# Editing a nanobody against a YdhG-like protein

The target is a YdhG-like domain-containing protein from Actinomycetes.

Target sequence: MAKFATVQDYLASLPESQREIAGELLPLIEAALPGAGAVWQGHPVWSLGPAPGSSPVCYVKAYSTYVTFGFWRGQEIADPSGRLEPGARQMAGVKLRTPADIDAEAFSTWLHAARDLEGRTAG

Starting nanobody, numbered sequentially along the chain: QWQLVESGGGLVQAGGSLRLSCTASGFTFSKLYMGWYRQTAGNEREWVAFITTRGTTVYADSVKGRFTISRDNAKNTVYLQMNSLKPEDTAVYYCAALARLSTTFSWGQGTPVTVSS

Modelled complex:
Amino acid sequence: MAKFATVQDYLASLPESQREIAGELLPLIEAALPGAGAVWQGHPVWSLGPAPGSSPVCYVKAYSTYVTFGFWRGQEIADPSGRLEPGARQMAGVKLRTPADIDAEAFSTWLHAARDLEGRTAG
Amino acid sequence: QWQLVESGGGLVQAGGSLRLSCTASGFTFSKLYMGWYRQTAGNEREWVAFITTRGTTVYADSVKGRFTISRDNAKNTVYLQMNSLKPEDTAVYYCAALARLSTTFSWGQGTPVTVSS
Repeated sequence: MAKFATVQDYLASLPESQREIAGELLPLIEAALPGAGAVWQGHPVWSLGPAPGSSPVCYVKAYSTYVTFGFWRGQEIADPSGRLEPGARQMAGVKLRTPADIDAEAFSTWLHAARDLEGRTAG
Repeated sequence: QWQLVESGGGLVQAGGSLRLSCTASGFTFSKLYMGWYRQTAGNEREWVAFITTRGTTVYADSVKGRFTISRDNAKNTVYLQMNSLKPEDTAVYYCAALARLSTTFSWGQGTPVTVSS
């Protein structure tokens, strides 16, 4: 059974420090991907397809000491900052330990690029 | 209930300036993330600018260097200063608000801006 029904439920469950990080991320994500978020596989995922996890763009997942902000096509995004760390397949993300780790301009650029990439292929 | 009311739109020549205002009433303004979007007929709303509760600003590439978003929490108002306007900036401009930890934007009614050659 899913532990959290909504993105808001997941975020509200976090310890205060991680909730602060997520609270600063969420507006940036929703600006780029309005209404696209759902809990999928136990954490928030923003997707362009008809169901959560279909044509996924990005996710947020909290761990004990950091929050990961990740992109399914993160290796395909231009990232002059070099902050995106490559993962499996085409994925890349960043670990955030305080709200100061959030670069609103860089992250918004990533979000809009990732949305555009997925929008071209999800159609 | 809350409201977002835009003002300051109008007709201006290319190269000119306009300042849009959006006044919010209802819940606590200082905890709202505020943004501006714009829309032309038959198209989706396009994000223009966003300002966080801490005053950090973010802009779409098409408006960087020309537009400035700001907020005055004492007046429950967010502004969009639009300089060096181009005909491509012609649109209906919408104020948007997002509460902390919410995934649902609240929208104003829109204020039309026309930039003529």

All structures and binding outcomes here are computed predictions, not measurements.

## The far end of CDR3

Round 1 puts leucine in place of Phe105, a CDR3 residue whose ring lies against the target's Glu30 and Ala31. Set against the starting design, the variant's predicted affinity comes out ahead, and it becomes the reference, the design that further edits build on and are compared with.

Leu105 stays on target Glu30 and trades Ala31 for the loop residue Pro34. Elsewhere, binder Phe50 picks up target Ala31, and binder Arg100 settles against target Gly23, no longer close to the like charge of target Arg19. The smaller side chain may allow a better seating, enough to offset the lost hydrogen bond from binder Tyr33 to the Gly23 backbone.

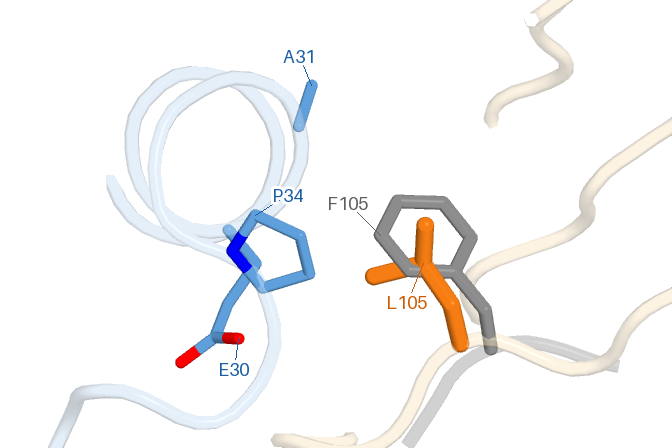
Leucine in place of Phe105, with the old side chain in gray, the new one in orange and target Glu30, Ala31 and Pro34 in blue. The close-ups each come from a single predicted structure, whose polar contacts are dashed; the text counts only contacts that most of the models share.

## The CDRs across the target's helices

Round 2 brings tyrosine in place of Arg54, proline in place of Leu98 and threonine in place of Ser102. In the reference, Arg54 forms a salt bridge with target Glu24, Leu98 rests on target Pro27 and Glu30, and Ser102 grazes target Gln8 and Leu26. With these installed, the nanobody is expected to prove a far inferior binder. It cannot be placed reliably on the target. Proline may distort CDR3, but the edits cannot be judged separately.

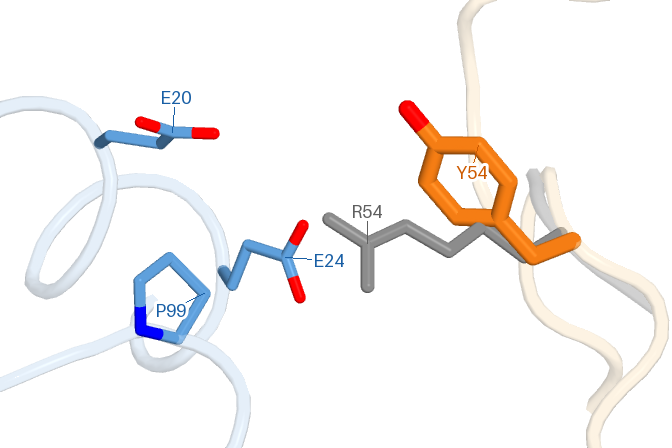
Tyrosine in place of Arg54, laid onto the reference pose, with target Glu20, Glu24 and Pro99.

Round 3 tries proline in place of Arg54, tyrosine in place of Arg100 and serine in place of Thr103. The arginines contact target Glu24 and Gly23 respectively, while Thr103 sits against target Val7, Gln8 and Leu26. The upshot is much worse predicted binding, with no dependable arrangement of the complex. Removing positive charges beside an acidic stretch of helix could matter, as could losing the threonine methyl.

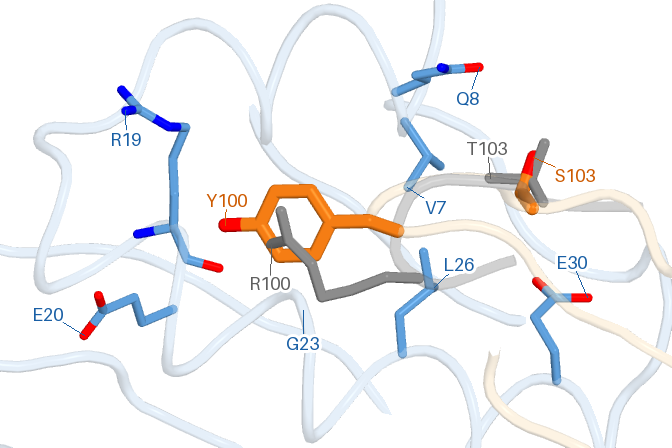
Tyrosine in place of Arg100 and serine in place of Thr103, with target residues including Val7, Gln8, Gly23 and Leu26.

Round 4 combines histidine in place of Arg54, tyrosine in place of Val58 and lysine in place of Thr103. Arg54 and Thr103 have the partners just described, and Val58 lies along target Ala104, Glu105 and Ser108. This combination is predicted to disfavor complex formation strongly. The binder's position becomes uncertain, so crowding by the larger tyrosine or lysine is only a guess.

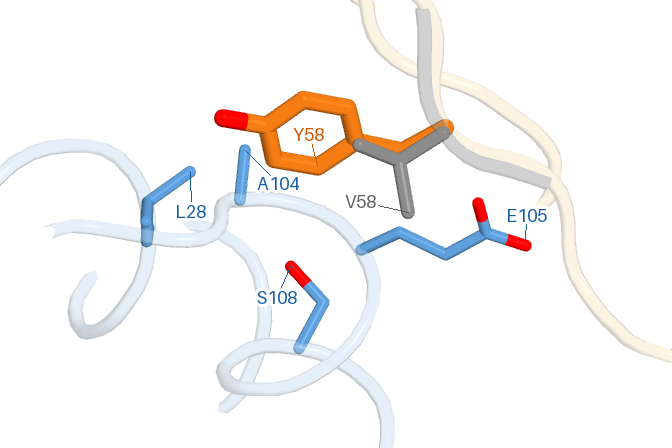
Tyrosine in place of Val58, laid onto the reference pose, with target Leu28, Ala104, Glu105 and Ser108.

Round 5 stays within CDR3, with glycine in place of Leu98, asparagine in place of Ser102 and serine in place of Thr103. Between them, the old residues touch target Val7, Gln8, Leu26, Pro27 and Glu30. This variant's computed binding is far weaker than that of the reference, and no trustworthy docking emerges. Glycine and serine both remove nonpolar surface, which may leave the loop with too little grip.

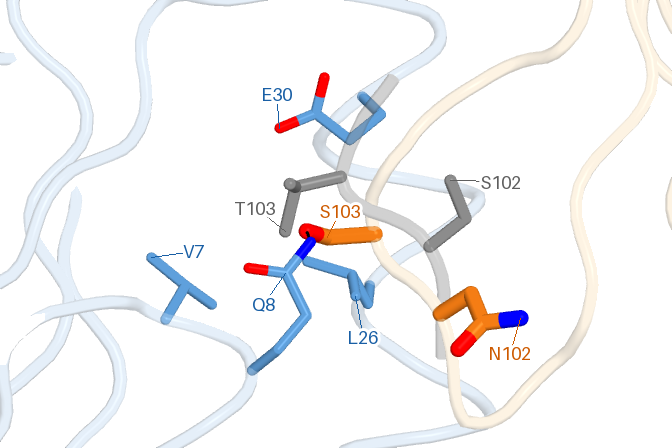
Serine in place of Thr103 and asparagine in place of Ser102, with target Val7, Gln8, Leu26 and Glu30.

Round 6 introduces valine in place of Tyr33, asparagine in place of Val58 and arginine in place of Leu105. Tyr33, in CDR1, leans on target Pro27, Val58 on the helix around target Glu105, and Leu105 on target Glu30 and Pro34. The variant probably binds much worse, going by the prediction, which again leaves its placement unresolved. Polar groups at formerly hydrophobic contacts may be responsible, or the missing ring may be.

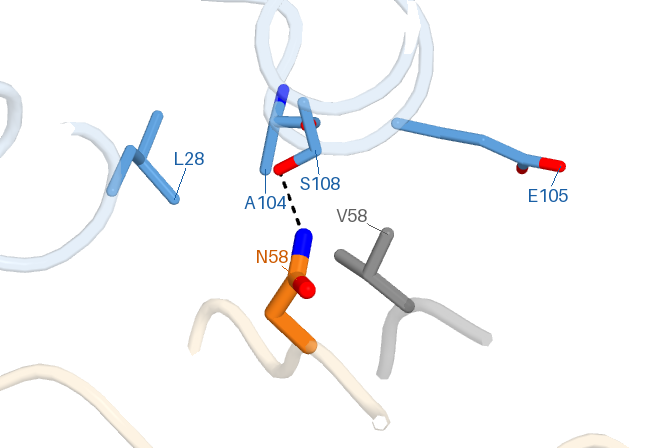
Asparagine in place of Val58, with target Leu28, Ala104, Glu105 and Ser108.

Round 7 makes a single edit, leucine in place of Thr56, a CDR2 residue that touches target Ala104. Its modelled affinity comes out far behind the reference. Leu56 finds no lasting partner, and binder Phe50 leaves target Ala31, although binder Tyr33 regains its hydrogen bond to the target's Gly23 backbone. The site seems to suit the compact threonine better than a longer hydrophobic chain.

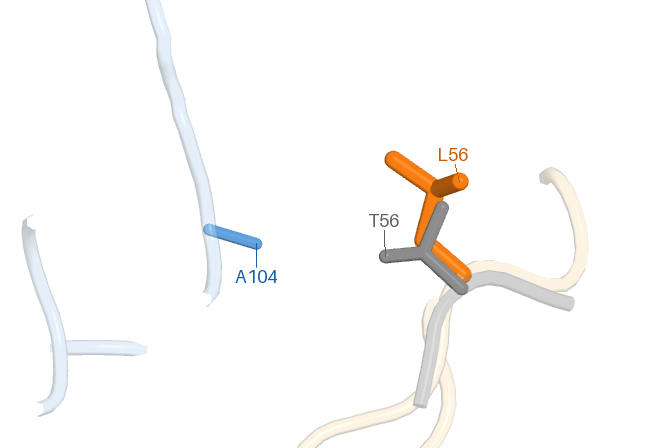
Leucine in place of Thr56, with target Ala104.

Round 8 tests methionine in place of Ser102, which only brushes target Gln8 and Leu26. With methionine installed, the nanobody is predicted to be a much poorer binder. Met102 lies against Gln8, while neighboring binder Leu101 loses its backbone hydrogen bond to that glutamine. Extra bulk may disturb the loop, but these modest changes do not fully explain so large a drop.

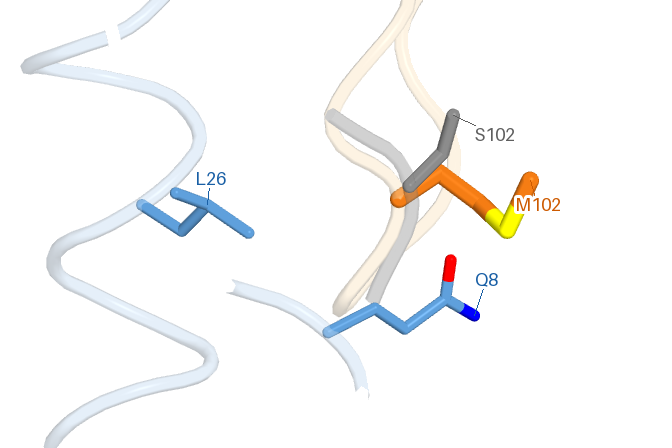
Methionine in place of Ser102, with target Gln8 and Leu26.

## The patch around target Pro27, Leu28 and Ala31

Round 9 uses valine in place of Phe50, phenylalanine in place of Val58 and leucine in place of Arg100. Phe50, in CDR2, covers target Pro27, Leu28 and Ala31; Val58 meets target Ala104, Glu105 and Ser108; and Arg100 touches target Gly23. What comes back is much worse predicted binding, without a credible bound structure. Moving bulk from position 50 to 58 might leave a hollow in one place and crowd the other, though the lost charge could also contribute.

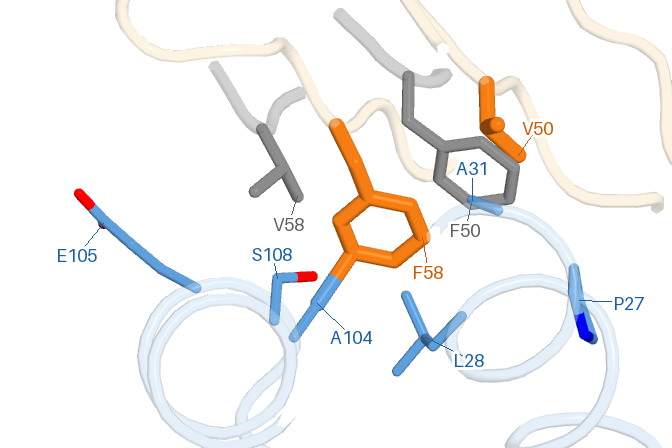
Phenylalanine in place of Val58 and valine in place of Phe50, with target Pro27, Leu28, Ala31, Ala104, Glu105 and Ser108.

Round 10 uses phenylalanine in place of Tyr33, leucine in place of Phe50 and serine in place of Leu101. The old aromatic residues share the patch around target Pro27. Leu101 contacts target Leu11, Arg19 and Gly23, and its backbone bonds to target Gln8. Together these edits are predicted to favor complex formation, and all three pass into the new reference.

Phe33 now spans target Pro27 and Leu28, leaving Leu50 with Ala31. Ser101 keeps only the backbone bond, and binder Arg54 loses its salt bridge to target Glu24. A better division of the hydrophobic patch may outweigh those losses, but this round cannot credit any one edit.

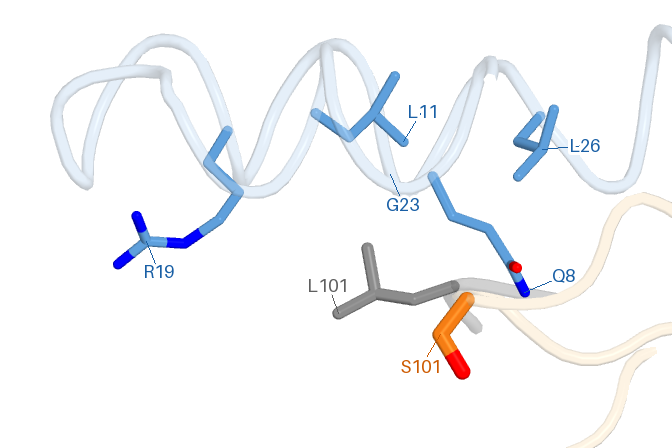
Serine in place of Leu101, with target Gln8, Leu11, Arg19, Gly23 and Leu26.

## The CDR3 tip and the surroundings of target Glu24

Round 11 puts proline in place of Arg100, which in this reference forms the salt bridge with target Glu24. Computed binding is far weaker than that of the reference. Pro100 holds no consistent contact, and the binder shifts: its Leu50 moves from target Ala31 to Leu28, its Phe33 leaves Leu28, and its Val58 exchanges target Ser108 for Ala104. Binder Arg54 recovers the bridge to Glu24 without rescuing the design. Both the missing arginine and proline's constrained backbone could be involved.

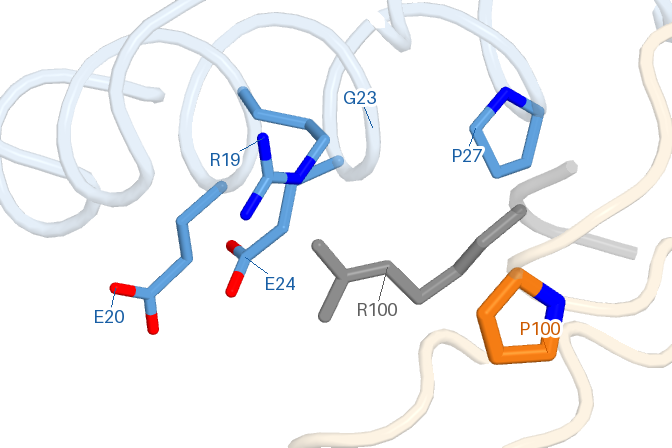
Proline in place of Arg100, with target Arg19, Glu20, Gly23, Glu24 and Pro27.

Round 12 puts leucine in place of Ser101, whose contact is the backbone hydrogen bond to target Gln8. By the prediction, this variant probably binds better, and it becomes the reference. Leu101 gives up that bond but nestles against target Leu11, Ala22 and Gly23, and binder Thr103 gains target Glu30. Burying nonpolar surface appears to be worth more than the bond. This also suggests that round 10 gained through Phe33 and Leu50, taken as a pair, and despite the serine.

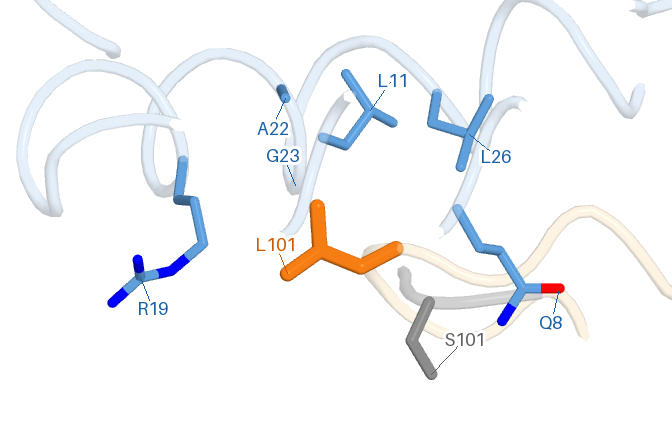
Leucine in place of Ser101, with target residues including Gln8, Leu11, Ala22 and Gly23.

Round 13 tries asparagine in place of Arg100. The arginine now lies over target Gly23, pairs with Glu24 and donates a hydrogen bond to the backbone of Glu20. The variant's predicted affinity falls far behind the reference, and its position on the target is too uncertain to interpret. Asparagine is polar, but presumably too short for the same reach, and it has no charge to offer the glutamate.

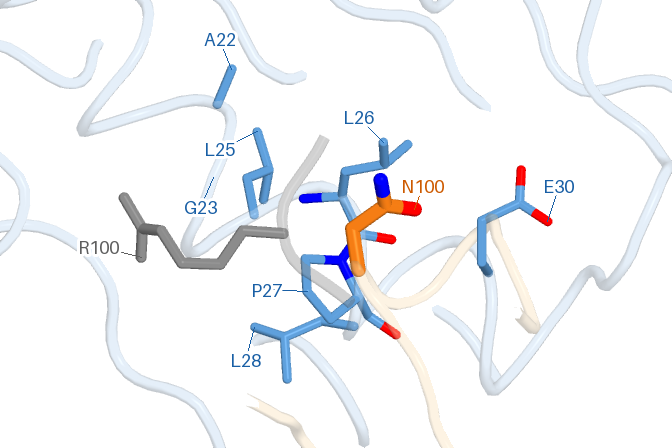
Asparagine in place of Arg100, laid onto the reference pose, with target residues including Gly23, Leu26 and Pro27.

Round 14 tries leucine in place of Arg100, starting from the same contacts with target Glu20, Gly23 and Glu24. With leucine installed, the nanobody is expected to be an inferior binder, though the drop is less severe. Leu100 rests on target Gly23 and Pro27. Binder Leu101 trades target Ala22 for Arg19, and binder Thr103 loses its hydrogen bond to target Gln8 and its contact with Glu30. Leucine plausibly imitates arginine's aliphatic stem while lacking its charged head.

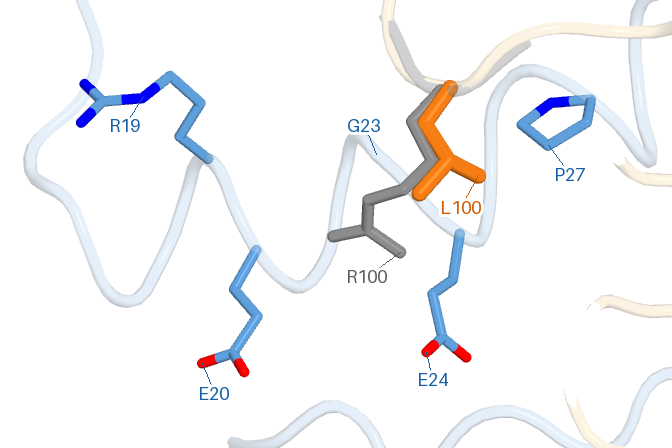
Leucine in place of Arg100, with target Arg19, Glu20, Gly23, Glu24 and Pro27.

Round 15 puts lysine in place of Arg54, which by now only skims target Glu24 and Ile102. The upshot is about the same predicted binding, so the reference keeps its arginine. Lys54 makes no persistent contact, and binder Arg100 loses its bond to the target's Glu20 backbone at no evident cost. Position 54 looks peripheral in this design, although an edit that conserves charge cannot tell us whether the charge matters.

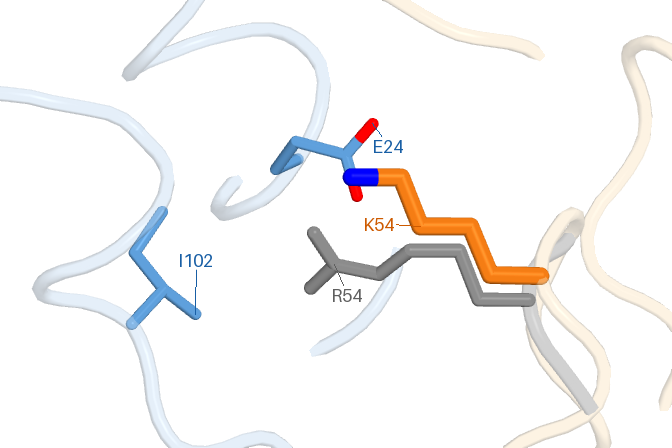
Lysine in place of Arg54, with target Glu24 and Ile102.

## The CDR3 leucines along the central helix

Round 16 introduces asparagine in place of Leu98, which lies across target Pro27, Glu30 and Ala31. The edit is predicted to disfavor complex formation heavily. Asn98 retains only Pro27. Binder Phe33 and Leu50 lose target Leu28 and Ala31 respectively, and binder Thr103 loses its bond to target Gln8, while binder Val58 gains target Ala104. Since asparagine is roughly leucine's shape, its polarity is the likely problem, loosening the neighboring contacts as well.

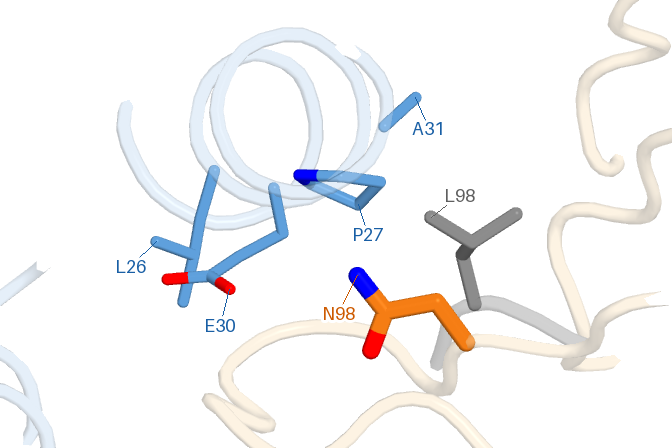
Asparagine in place of Leu98, with target Leu26, Pro27, Glu30 and Ala31.

Round 17 puts glycine in place of Leu101, whose side chain meets target Leu11, Ala22 and Gly23. Modelled binding is far weaker than that of the reference. Gly101 recovers the backbone bond to target Gln8, and binder Thr103 presses against that glutamine too. However, binder Arg100 loses its bond to target Glu20, and binder Leu105 leaves target Glu30. As with serine, the backbone bond seems a poor exchange for a buried side chain, and glycine may also make the loop more mobile.

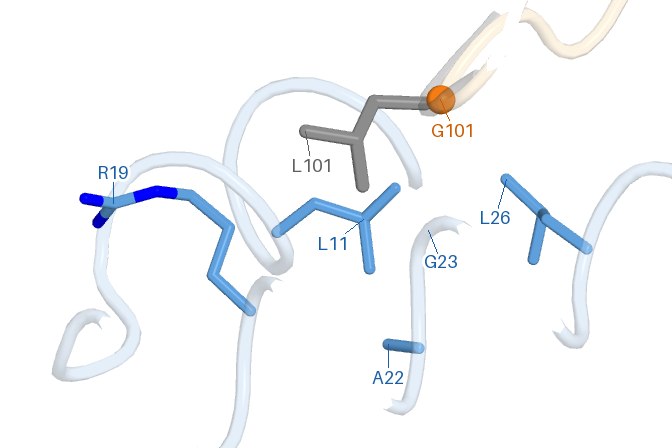
Glycine in place of Leu101, with target Leu11, Arg19, Ala22, Gly23 and Leu26.

## The whole interface

The best design overall comes from round 12. It carries phenylalanine in place of Tyr33, leucine in place of Phe50 and leucine in place of Phe105. It is predicted to bind far better than the starting nanobody, and its interface is modelled with confidence.

Final sequence: QWQLVESGGGLVQAGGSLRLSCTASGFTFSKLFMGWYRQTAGNEREWVALITTRGTTVYADSVKGRFTISRDNAKNTVYLQMNSLKPEDTAVYYCAALARLSTTLSWGQGTPVTVSS

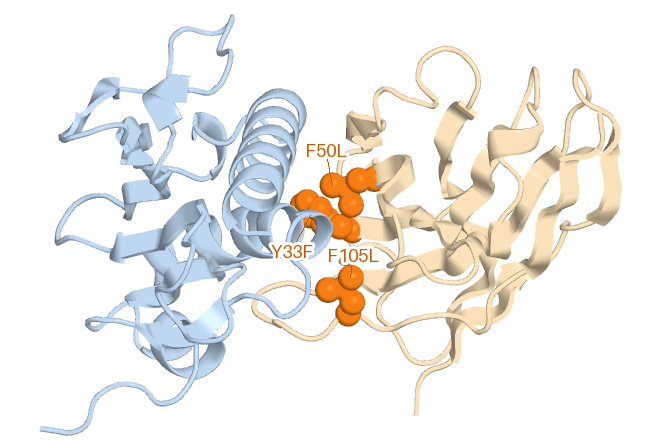
The final complex, with the target in pale blue, the binder in pale orange and the side chains that differ from the start as orange spheres.

The predictions favor a binder that lays hydrophobic side chains along the target helix from Ala22 to Ala31. Binder Phe33, Leu50 and Leu98 share the surface around target Pro27, Leu28 and Ala31. Binder Leu101 reaches toward target Leu11, and at binder position 105, beside target Pro34, leucine is preferred to phenylalanine. At binder position 100 they favor arginine, whose stem covers target Gly23 while its charge meets Glu24.

Around this core, the favored design keeps compact residues at binder positions 56, 58, 102 and 103, although Val58 and Thr103 are never edited alone. Its unedited framework adds Trp47 against target His112 and a hydrogen bond from Tyr37 to the target's Ala31 backbone. Binder position 54 accepts either arginine or lysine. The predictions argue against making binder Leu98 polar, shrinking Leu101, exchanging Arg100 for an uncharged residue, or putting long hydrophobic side chains in place of Thr56 or Ser102.